Side-chain recognition between a minibinder and a MarR family regulator

The starting design is a helical minibinder of 64 residues. It lays its third helix across a largely helical surface of the target, a MarR family winged helix-turn-helix transcriptional regulator from an unclassified Rhizobium.

Target sequence: MSQSLYDQMNLLTRKVRKVFDHHARARGITLARGRLLRLLGAASEGLPQNVIAQEIEVEGPTLVRMLDGLEAQGYLFRESDPGDRRVKLVRLTEEGRRQSAEVEALAQAFRARLQEGLAPEDVAAFERVIVMMSKNVEALA

Starting design: PPTDADLEAVASNPGGRFLLRALIEREARRTGLPRSEVRTRAEIRLLRYSVRRWRSYFRFILGS

Structure prediction before any mutation:
């Protein structure tokens, strides 16, 4: 992968995050926290922390800080799995579920604007590139 | 070793290459490992961090 492509991808992700966070600032929701809330909103029984870390692709300590912040805001809580007390599950509160729905609506509107003027095949090709690069980097020693 | 915050600073700033060099020098002094080995490890870790961030953001943005 060329250094120019690497630099451009990093710049794009930084710009996307800044614009999303600007529009979501009033709700206290960032792009990263929005993805977490969306994931939990789809999981009625809650999810273990390690599953969440894998799905949103963050390191464990980073996830812990995000969860602490959202718990302090009243959007989620942790509890032991009734079937295995060694497993801690993360669940949304009722307020967290309302926030998840608002985040999803905001994200869908943002996606539509971000993809404006793009051919569907170009969007699909970009997604394939990201998936393939992810597989390639996982294979590095 | 470089933290996620260190790696984010490298990836997000125009001067990130100078920061990466400084982090490599610090880690080489701390570990006693050859600078070239420390650089290789740091570059691989930075690449993994960056691709992970790209995938996370673009899965959310693309609706996956």
């Amino acid at each position: 992968m060329s250094q120019s492509l690497y630099d451009q991808m990093n710049l794009l992700t930084r710009k996307v995050r800044k614009v999303f966070d600007h529009h979501a600032r009033a709700r206290g929701i960032t792009l990263a926290r929005g993805r977490l809330l969306r994931l939990l909103g789809a999981a009625s029984e809650g999810l273990p922390q390690n599953v969440i870390a894998q799905e949103i692709e963050v390191e464990g300590p980073t996830l812990v800080r995000m969860l602490d912040g959202l718990e302090a805001q009243g959007y989620l809580f942790r509890e032991s799995d009734p079937g295995d007390r060694r497993v801690k599950l993360v669940r949304l509160t009722e307020e967290g579920r309302r926030q998840s729905a608002e985040v999803e609506a905001l994200a869908q509107a943002f996606r539509a604007r971000l993809q404006e003027g793009l051919a569907p095949e170009d969007v699909a090709a970009f997604e394939r590139v990201i998936v393939m690069m992810s597989k390639n980097v996982e294979a590095l020693a | 070793p470089p933290t996620d915050a260190d790696l984010e600073a490298v990836a997000s700033n125009p001067g990130g290459r100078f920061l990466l060099r400084a982090l490599i020098e610090r880690e080489a002094r701390r570990t006693g490992l050859p600078r070239s080995e420390v650089r290789t490890r740091a570059e691989i870790r930075l690449l993994r961090y960056s691709v992970r961030r790209w995938r996370s953001y673009f899965r959310f943005i693309l609706g996956s």

Along that helix, the binder's Trp54, Tyr57, Phe58, Phe60 and Ile61 meet mostly nonpolar side chains, while Arg55 and Arg59 pair with target glutamates. The first helix adds a salt bridge from Glu8 to the target's Arg17. All structures and effects described here are computed, not measured. Mutations are always in the binder, and each variant is built on and compared with the current lead, initially the starting design.

1. With histidine in place of Arg55 and leucine in place of Phe58, the binder's predicted hold loosens. Arg55 pairs with the target's Glu57 and Glu138, and Phe58 rests against its Met9, Leu12, Thr13 and Phe126. Leucine may underfill that space, but the variant has no reliable pose and neither mutation is isolated.

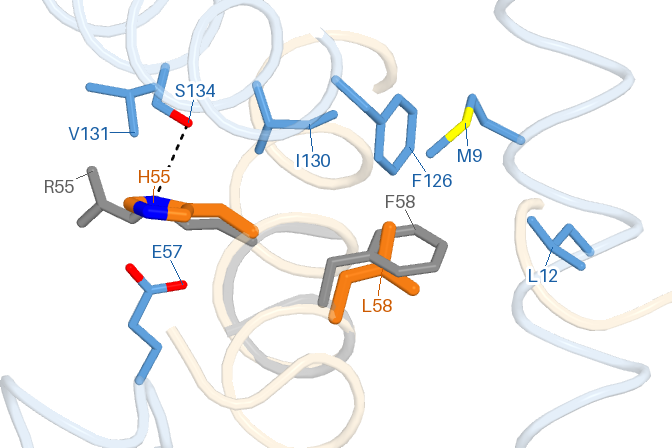
Histidine at 55 and leucine at 58 near the target's Met9, Leu12, Glu57 and Phe126, with old side chains gray, new ones orange and target residues blue. Dashes in these pictures mark polar contacts in a single prediction; the text goes by what most predictions agree on, which may be fewer bonds.

2. Substituting alanine for Arg55 alone is predicted to be neutral for affinity. The arginine's salt bridges disappear, and alanine only grazes the target's Ile130 and Ser134. The binder's Arg52 takes over the pairing with target Glu138, which may compensate. The starting design remains the lead.

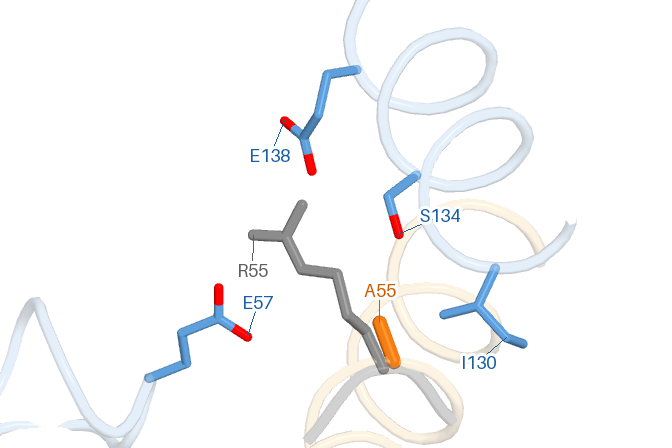
Alanine at 55 with the target's Glu57, Ile130, Ser134 and Glu138.

3. Glutamine in place of Arg17 and lysine in place of Leu47 leave a weaker predicted binder. The binder's Arg17, in its second helix, hardly reaches the target, whereas Leu47 lies against target Tyr6 and Val137. A charge may suit that nonpolar spot poorly, though the variant's placement is uncertain.

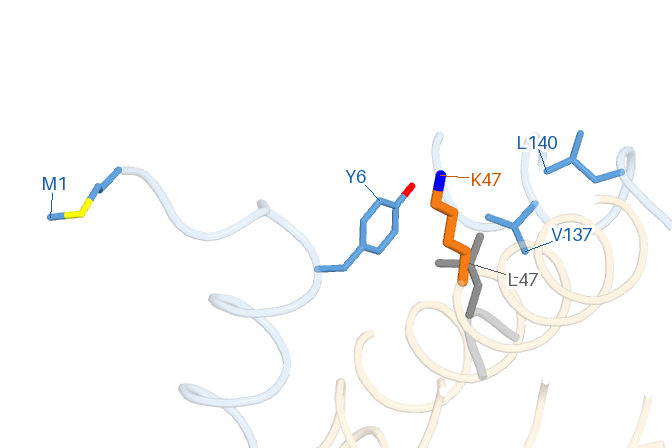
Lysine at 47 with the target's Tyr6, Val137 and Leu140.

4. Once glutamine replaces Trp54 and tryptophan replaces Arg55, the binder is expected to grip more loosely than the current lead. Trp54 spreads over the target's Tyr6, Met9, Thr13 and Met133 and hydrogen-bonds to its Asn10. Glutamine can hydrogen-bond but lacks the broad ring. With no dependable pose, either mutation could be responsible.

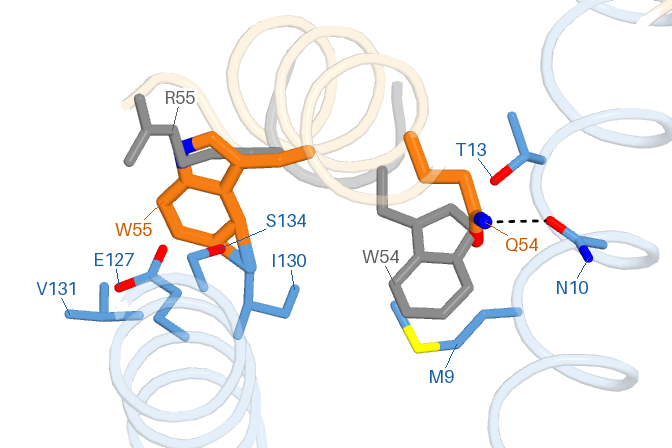
Glutamine at 54 and tryptophan at 55 with the target's Met9, Asn10, Thr13 and Ile130.

5. Consider aspartate in place of Glu8 and isoleucine in place of Leu46, which leave predicted binding about the same. The original residues contact target Arg17 and Tyr6, respectively. The replacements preserve charge and nonpolar character, but the pose is too uncertain to show whether those contacts survive. The lead stands.

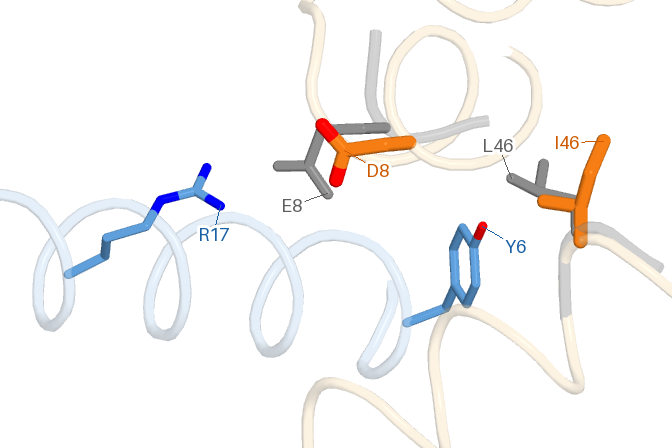
Aspartate at 8 and isoleucine at 46 with the target's Arg17 and Tyr6.

6. With threonine in place of Arg52 and lysine in place of Tyr57, the modelled hold slackens. Arg52 lies against the target's Glu57, and Tyr57 against its Thr13, Arg17 and Leu31. Lysine would bring a positive charge near that arginine, a plausible cost, although no clear pose emerges and the mutations are not separated.

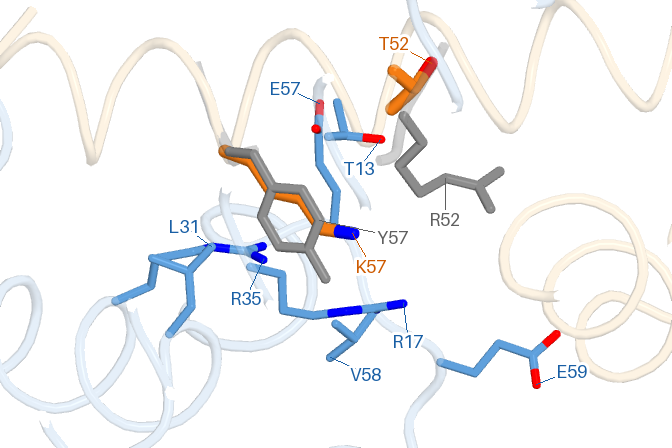
Threonine at 52 and lysine at 57 with the target's Thr13, Arg17, Leu31 and Glu57.

7. Substituting phenylalanine for Ala11 is neutral for computed affinity. Alanine just brushes the target's Asn10; phenylalanine covers Asn10 and Thr13 and makes a backbone hydrogen bond with target Arg14. The binder's Ser12 also bonds to target Arg17. These added contacts bring no evident gain, and the mutation is not kept.

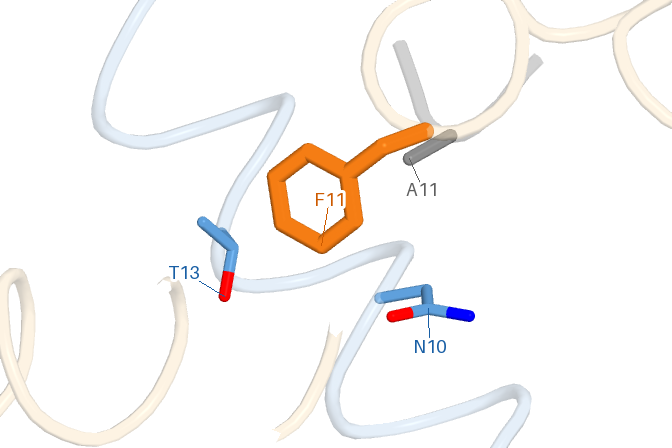
Phenylalanine at 11 with the target's Asn10 and Thr13, the old binder overlaid on the new pose.

8. Asparagine in place of Thr3 and valine in place of Tyr57 make a stronger predicted binder. Asn3 only skims the target's Glu59. Valine keeps tyrosine's contacts with target Thr13 and Leu31 and trades Arg17 for Val16. The binder's Ile61 now reaches target Leu31, and Ser56 exchanges its hydrogen bond to the target's Ile56 for one with Arg35. A compact nonpolar residue may let the helix settle better, though valine is not tested alone. This variant becomes the current lead.

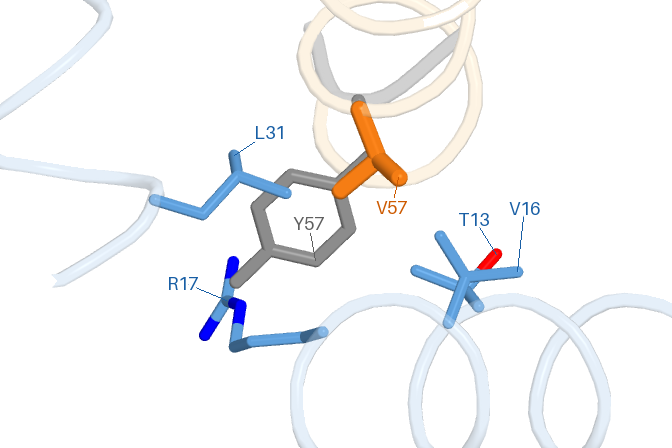
Valine at 57 with the target's Thr13, Val16, Arg17 and Leu31.

9. Once phenylalanine replaces Trp54 and methionine replaces Phe60, the predicted grip is far looser than the lead's. Phe60 occupies a pocket lined by the target's Phe20, Leu31, Gly34, Arg35, Arg38, Val103 and Ala107. Flexible methionine may fill it less well, while phenylalanine at 54 cannot hydrogen-bond to target Asn10. The variant's pose is unresolved.

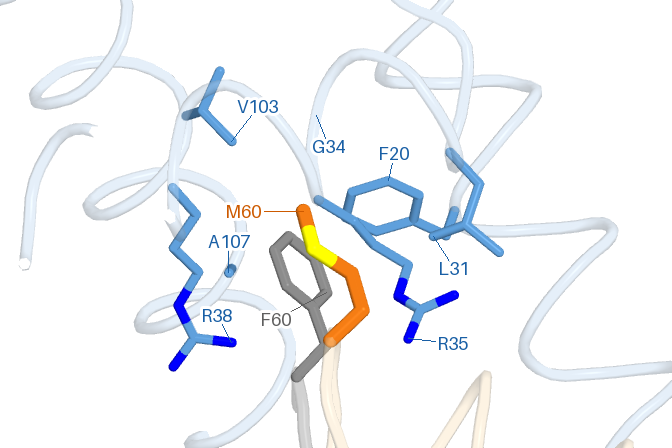
Methionine at 60 with the target's Phe20, Leu31, Arg35, Arg38 and Ala107.

10. Consider phenylalanine in place of Leu47 and leucine in place of Arg48, which greatly worsen predicted binding. Both original residues touch the target's Val137. A ring may crowd position 47, and leucine gives up a polar group suited to the target backbone nearby. Without a trustworthy pose, both explanations are tentative.

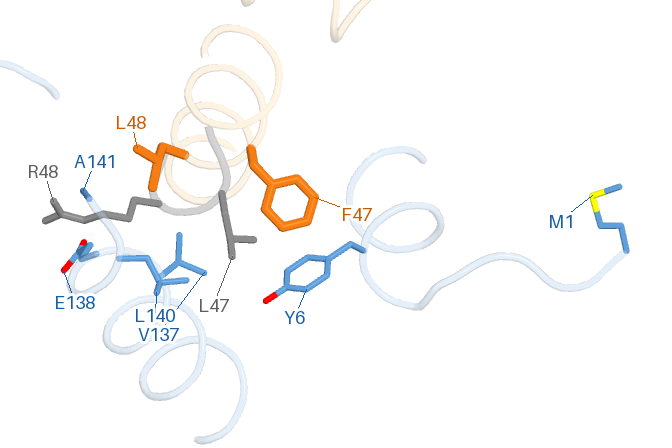
Phenylalanine at 47 and leucine at 48 with the target's Tyr6, Val137 and Leu140.

11. With phenylalanine in place of Trp54 alone, the computed hold loosens. The smaller ring keeps target Met9 and shifts toward Phe126 and Ile130, losing Met1, Tyr6, Thr13 and the hydrogen bond to Asn10. New hydrogen bonds from the binder's Ser50 and Arg55 evidently do not compensate. The loss is milder than in variant 9, suggesting that methionine at 60 carries its own cost.

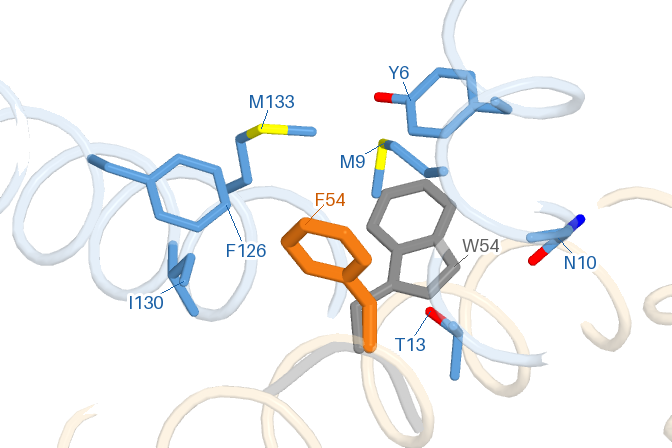
Phenylalanine at 54 with the target's Tyr6, Met9, Asn10, Phe126 and Ile130.

12. Substituting valine for Trp54 sharply reduces predicted affinity. No convincing pose results. Valine offers neither the indole's breadth across target Tyr6, Met9 and Thr13 nor its hydrogen-bond donor, so nonpolar character alone appears insufficient.

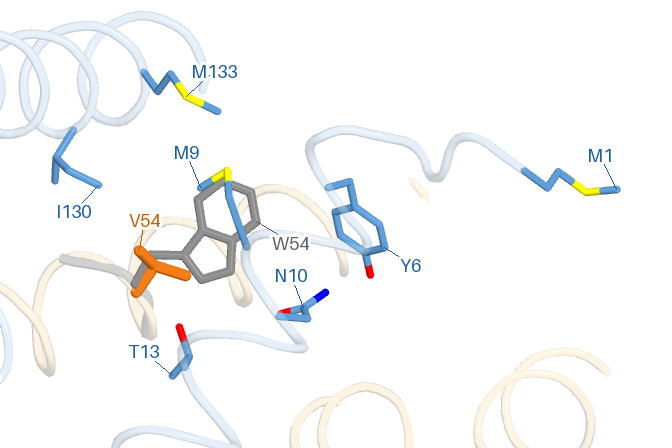
Valine at 54 with the target's Tyr6, Met9, Asn10 and Thr13.

13. Tyrosine in place of Ser50 and histidine in place of Trp54 leave a much weaker predicted binder. Ser50 hydrogen-bonds to the target's Tyr6, where a large ring may not fit. Histidine retains a ring donor but covers less surface than tryptophan. The pose is uncertain, and the loss cannot be apportioned.

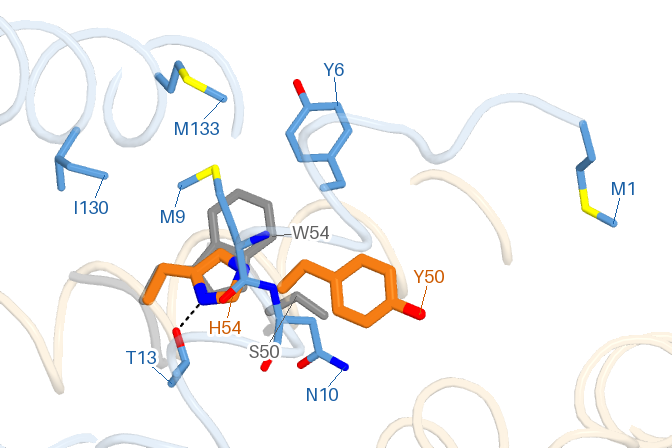
Tyrosine at 50 and histidine at 54 with the target's Tyr6, Asn10 and Met133.

14. Once lysine replaces Leu47 and tyrosine replaces Val51, the binder is expected to grip less tightly than the lead. Lysine keeps target Tyr6 but loses Val137; tyrosine keeps target Met133 and Val137 but loses Ser134. Longer side chains thus make less contact, suggesting that this patch prefers compact ones.

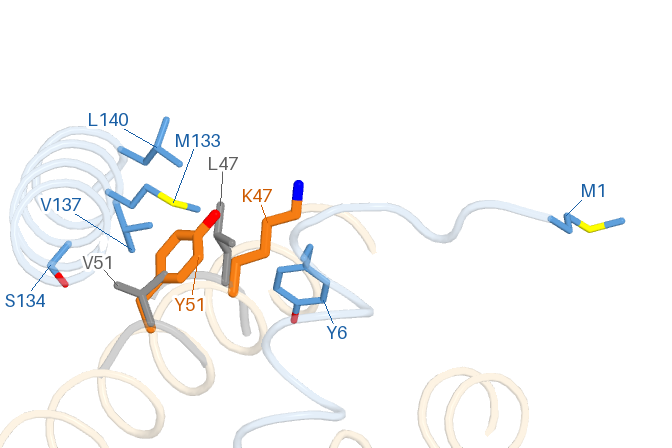
Lysine at 47 and tyrosine at 51 with the target's Tyr6, Met133, Ser134 and Val137.

15. Consider valine in place of Ala11, which leaves predicted binding essentially unchanged. The faint contact with target Asn10 gives way to a backbone hydrogen bond with target Arg14, but the side chain finds nothing to lean on, perhaps because it is too short. The lead is retained.

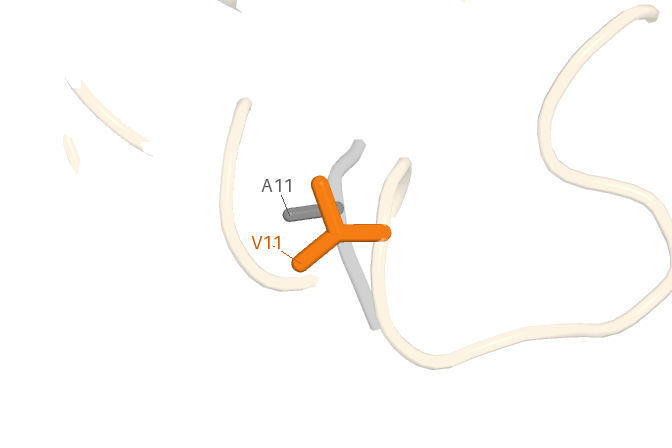
Valine at 11, with no target residue close enough to be drawn.

16. With asparagine in place of Asp4 and glutamate in place of Ser56, the modelled hold is about the same. Asparagine removes a like charge beside target Glu59 but also most of the contact. Glutamate replaces a backbone hydrogen bond to target Arg35 with a salt bridge, yet sits near the target's Glu57. Gains and costs may cancel, and neither mutation is kept.

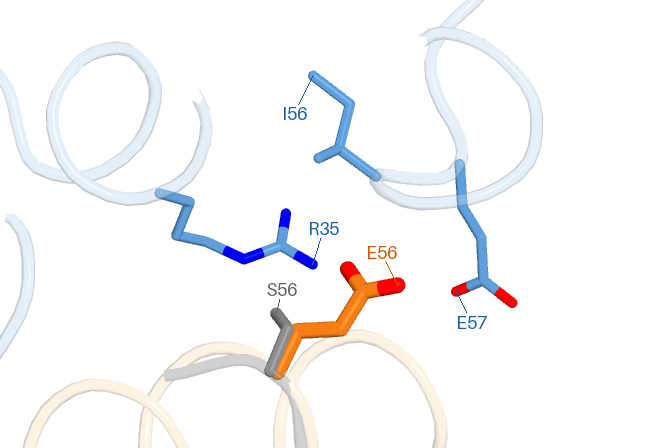
Glutamate at 56 with the target's Arg35, Ile56 and Glu57.

17. Substituting valine for Leu47 and alanine for Arg55 enhances predicted affinity. Both smaller residues make only light contact, valine with target Tyr6 and Val137, alanine with target Ile130 and Ser134. The salt bridge from 55 to target Glu57 goes, and the binder's Arg52 pairs with target Glu138, as in variant 2. Alanine alone is neutral there, but in a different background, so valine cannot take sole credit. The contacts do not clearly explain the gain. This variant becomes the current lead.

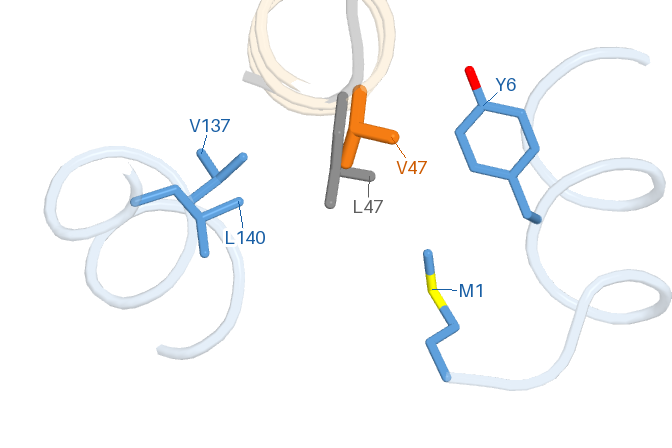
Valine at 47 with the target's Tyr6, Val137 and Leu140.

18. Tyrosine in place of Arg59 leaves a far weaker predicted binder. Arginine forms a salt bridge with the target's Glu57; tyrosine instead lies against target Ile130 and Val131 and hydrogen-bonds to the latter's backbone. The charge pair seems worth more than this packing, perhaps especially with Arg55 gone.

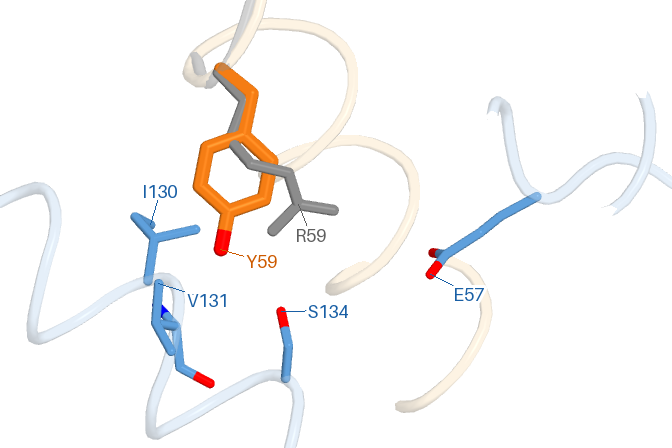
Tyrosine at 59 with the target's Glu57, Ile130 and Val131.

19. Once phenylalanine replaces Ala11 in the current lead, the predicted grip is far tighter. Where alanine grazes target Asn10, the ring spans the target's Asn10, Thr13, Arg14 and Arg17. A backbone hydrogen bond with Arg14 appears at position 11 as Ser12 loses its own, and the binder's Asp4 gains one with target Glu59. In variant 7 the same mutation is neutral and the ring lacks the arginine packing. Removing Tyr57, which lay against target Arg17, may have opened that surface, though other mutations also intervene. The mutation is kept.

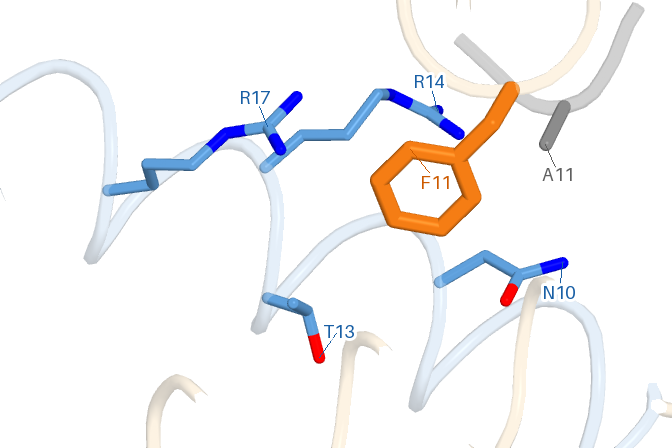
Phenylalanine at 11 with the target's Asn10, Thr13, Arg14 and Arg17.

Variant 19 is the best design overall, carrying Asn3, Phe11, Val47, Ala55 and Val57. Its modelled interface is confident, and it is predicted to bind far better than the starting design.

Final design: PPNDADLEAVFSNPGGRFLLRALIEREARRTGLPRSEVRTRAEIRLVRYSVRRWASVFRFILGS

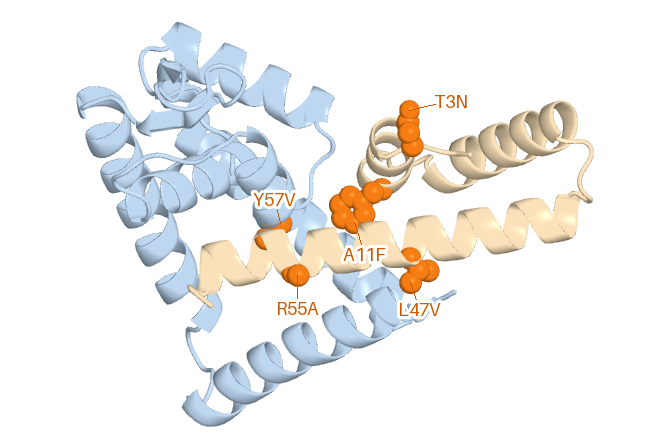
The final complex, with the target pale blue, the binder pale orange and side chains that differ from the start as orange spheres.

For this target, the predictions favor a nonpolar face on the binder's third helix, anchored by tryptophan at 54, whose breadth and hydrogen bond to target Asn10 no tested replacement matches. They also support keeping phenylalanine at 58 and 60, although these are changed only in paired mutations. Compact nonpolar residues suit 47, 51 and 57, and alanine suffices at 55. Phenylalanine at 11, over the target's Asn10 to Arg17 stretch, is favored once the other retained mutations are present.

Among polar positions, the predictions favor arginine at 59, and the best design keeps Arg52 paired with target Glu138, Arg48 bonded to the target backbone and Ser50 bonded to target Tyr6. They argue against smaller residues at 54, tyrosine at 59 and, less certainly, lysine at 47 or 57 and bulky rings at 47, 50 or 51.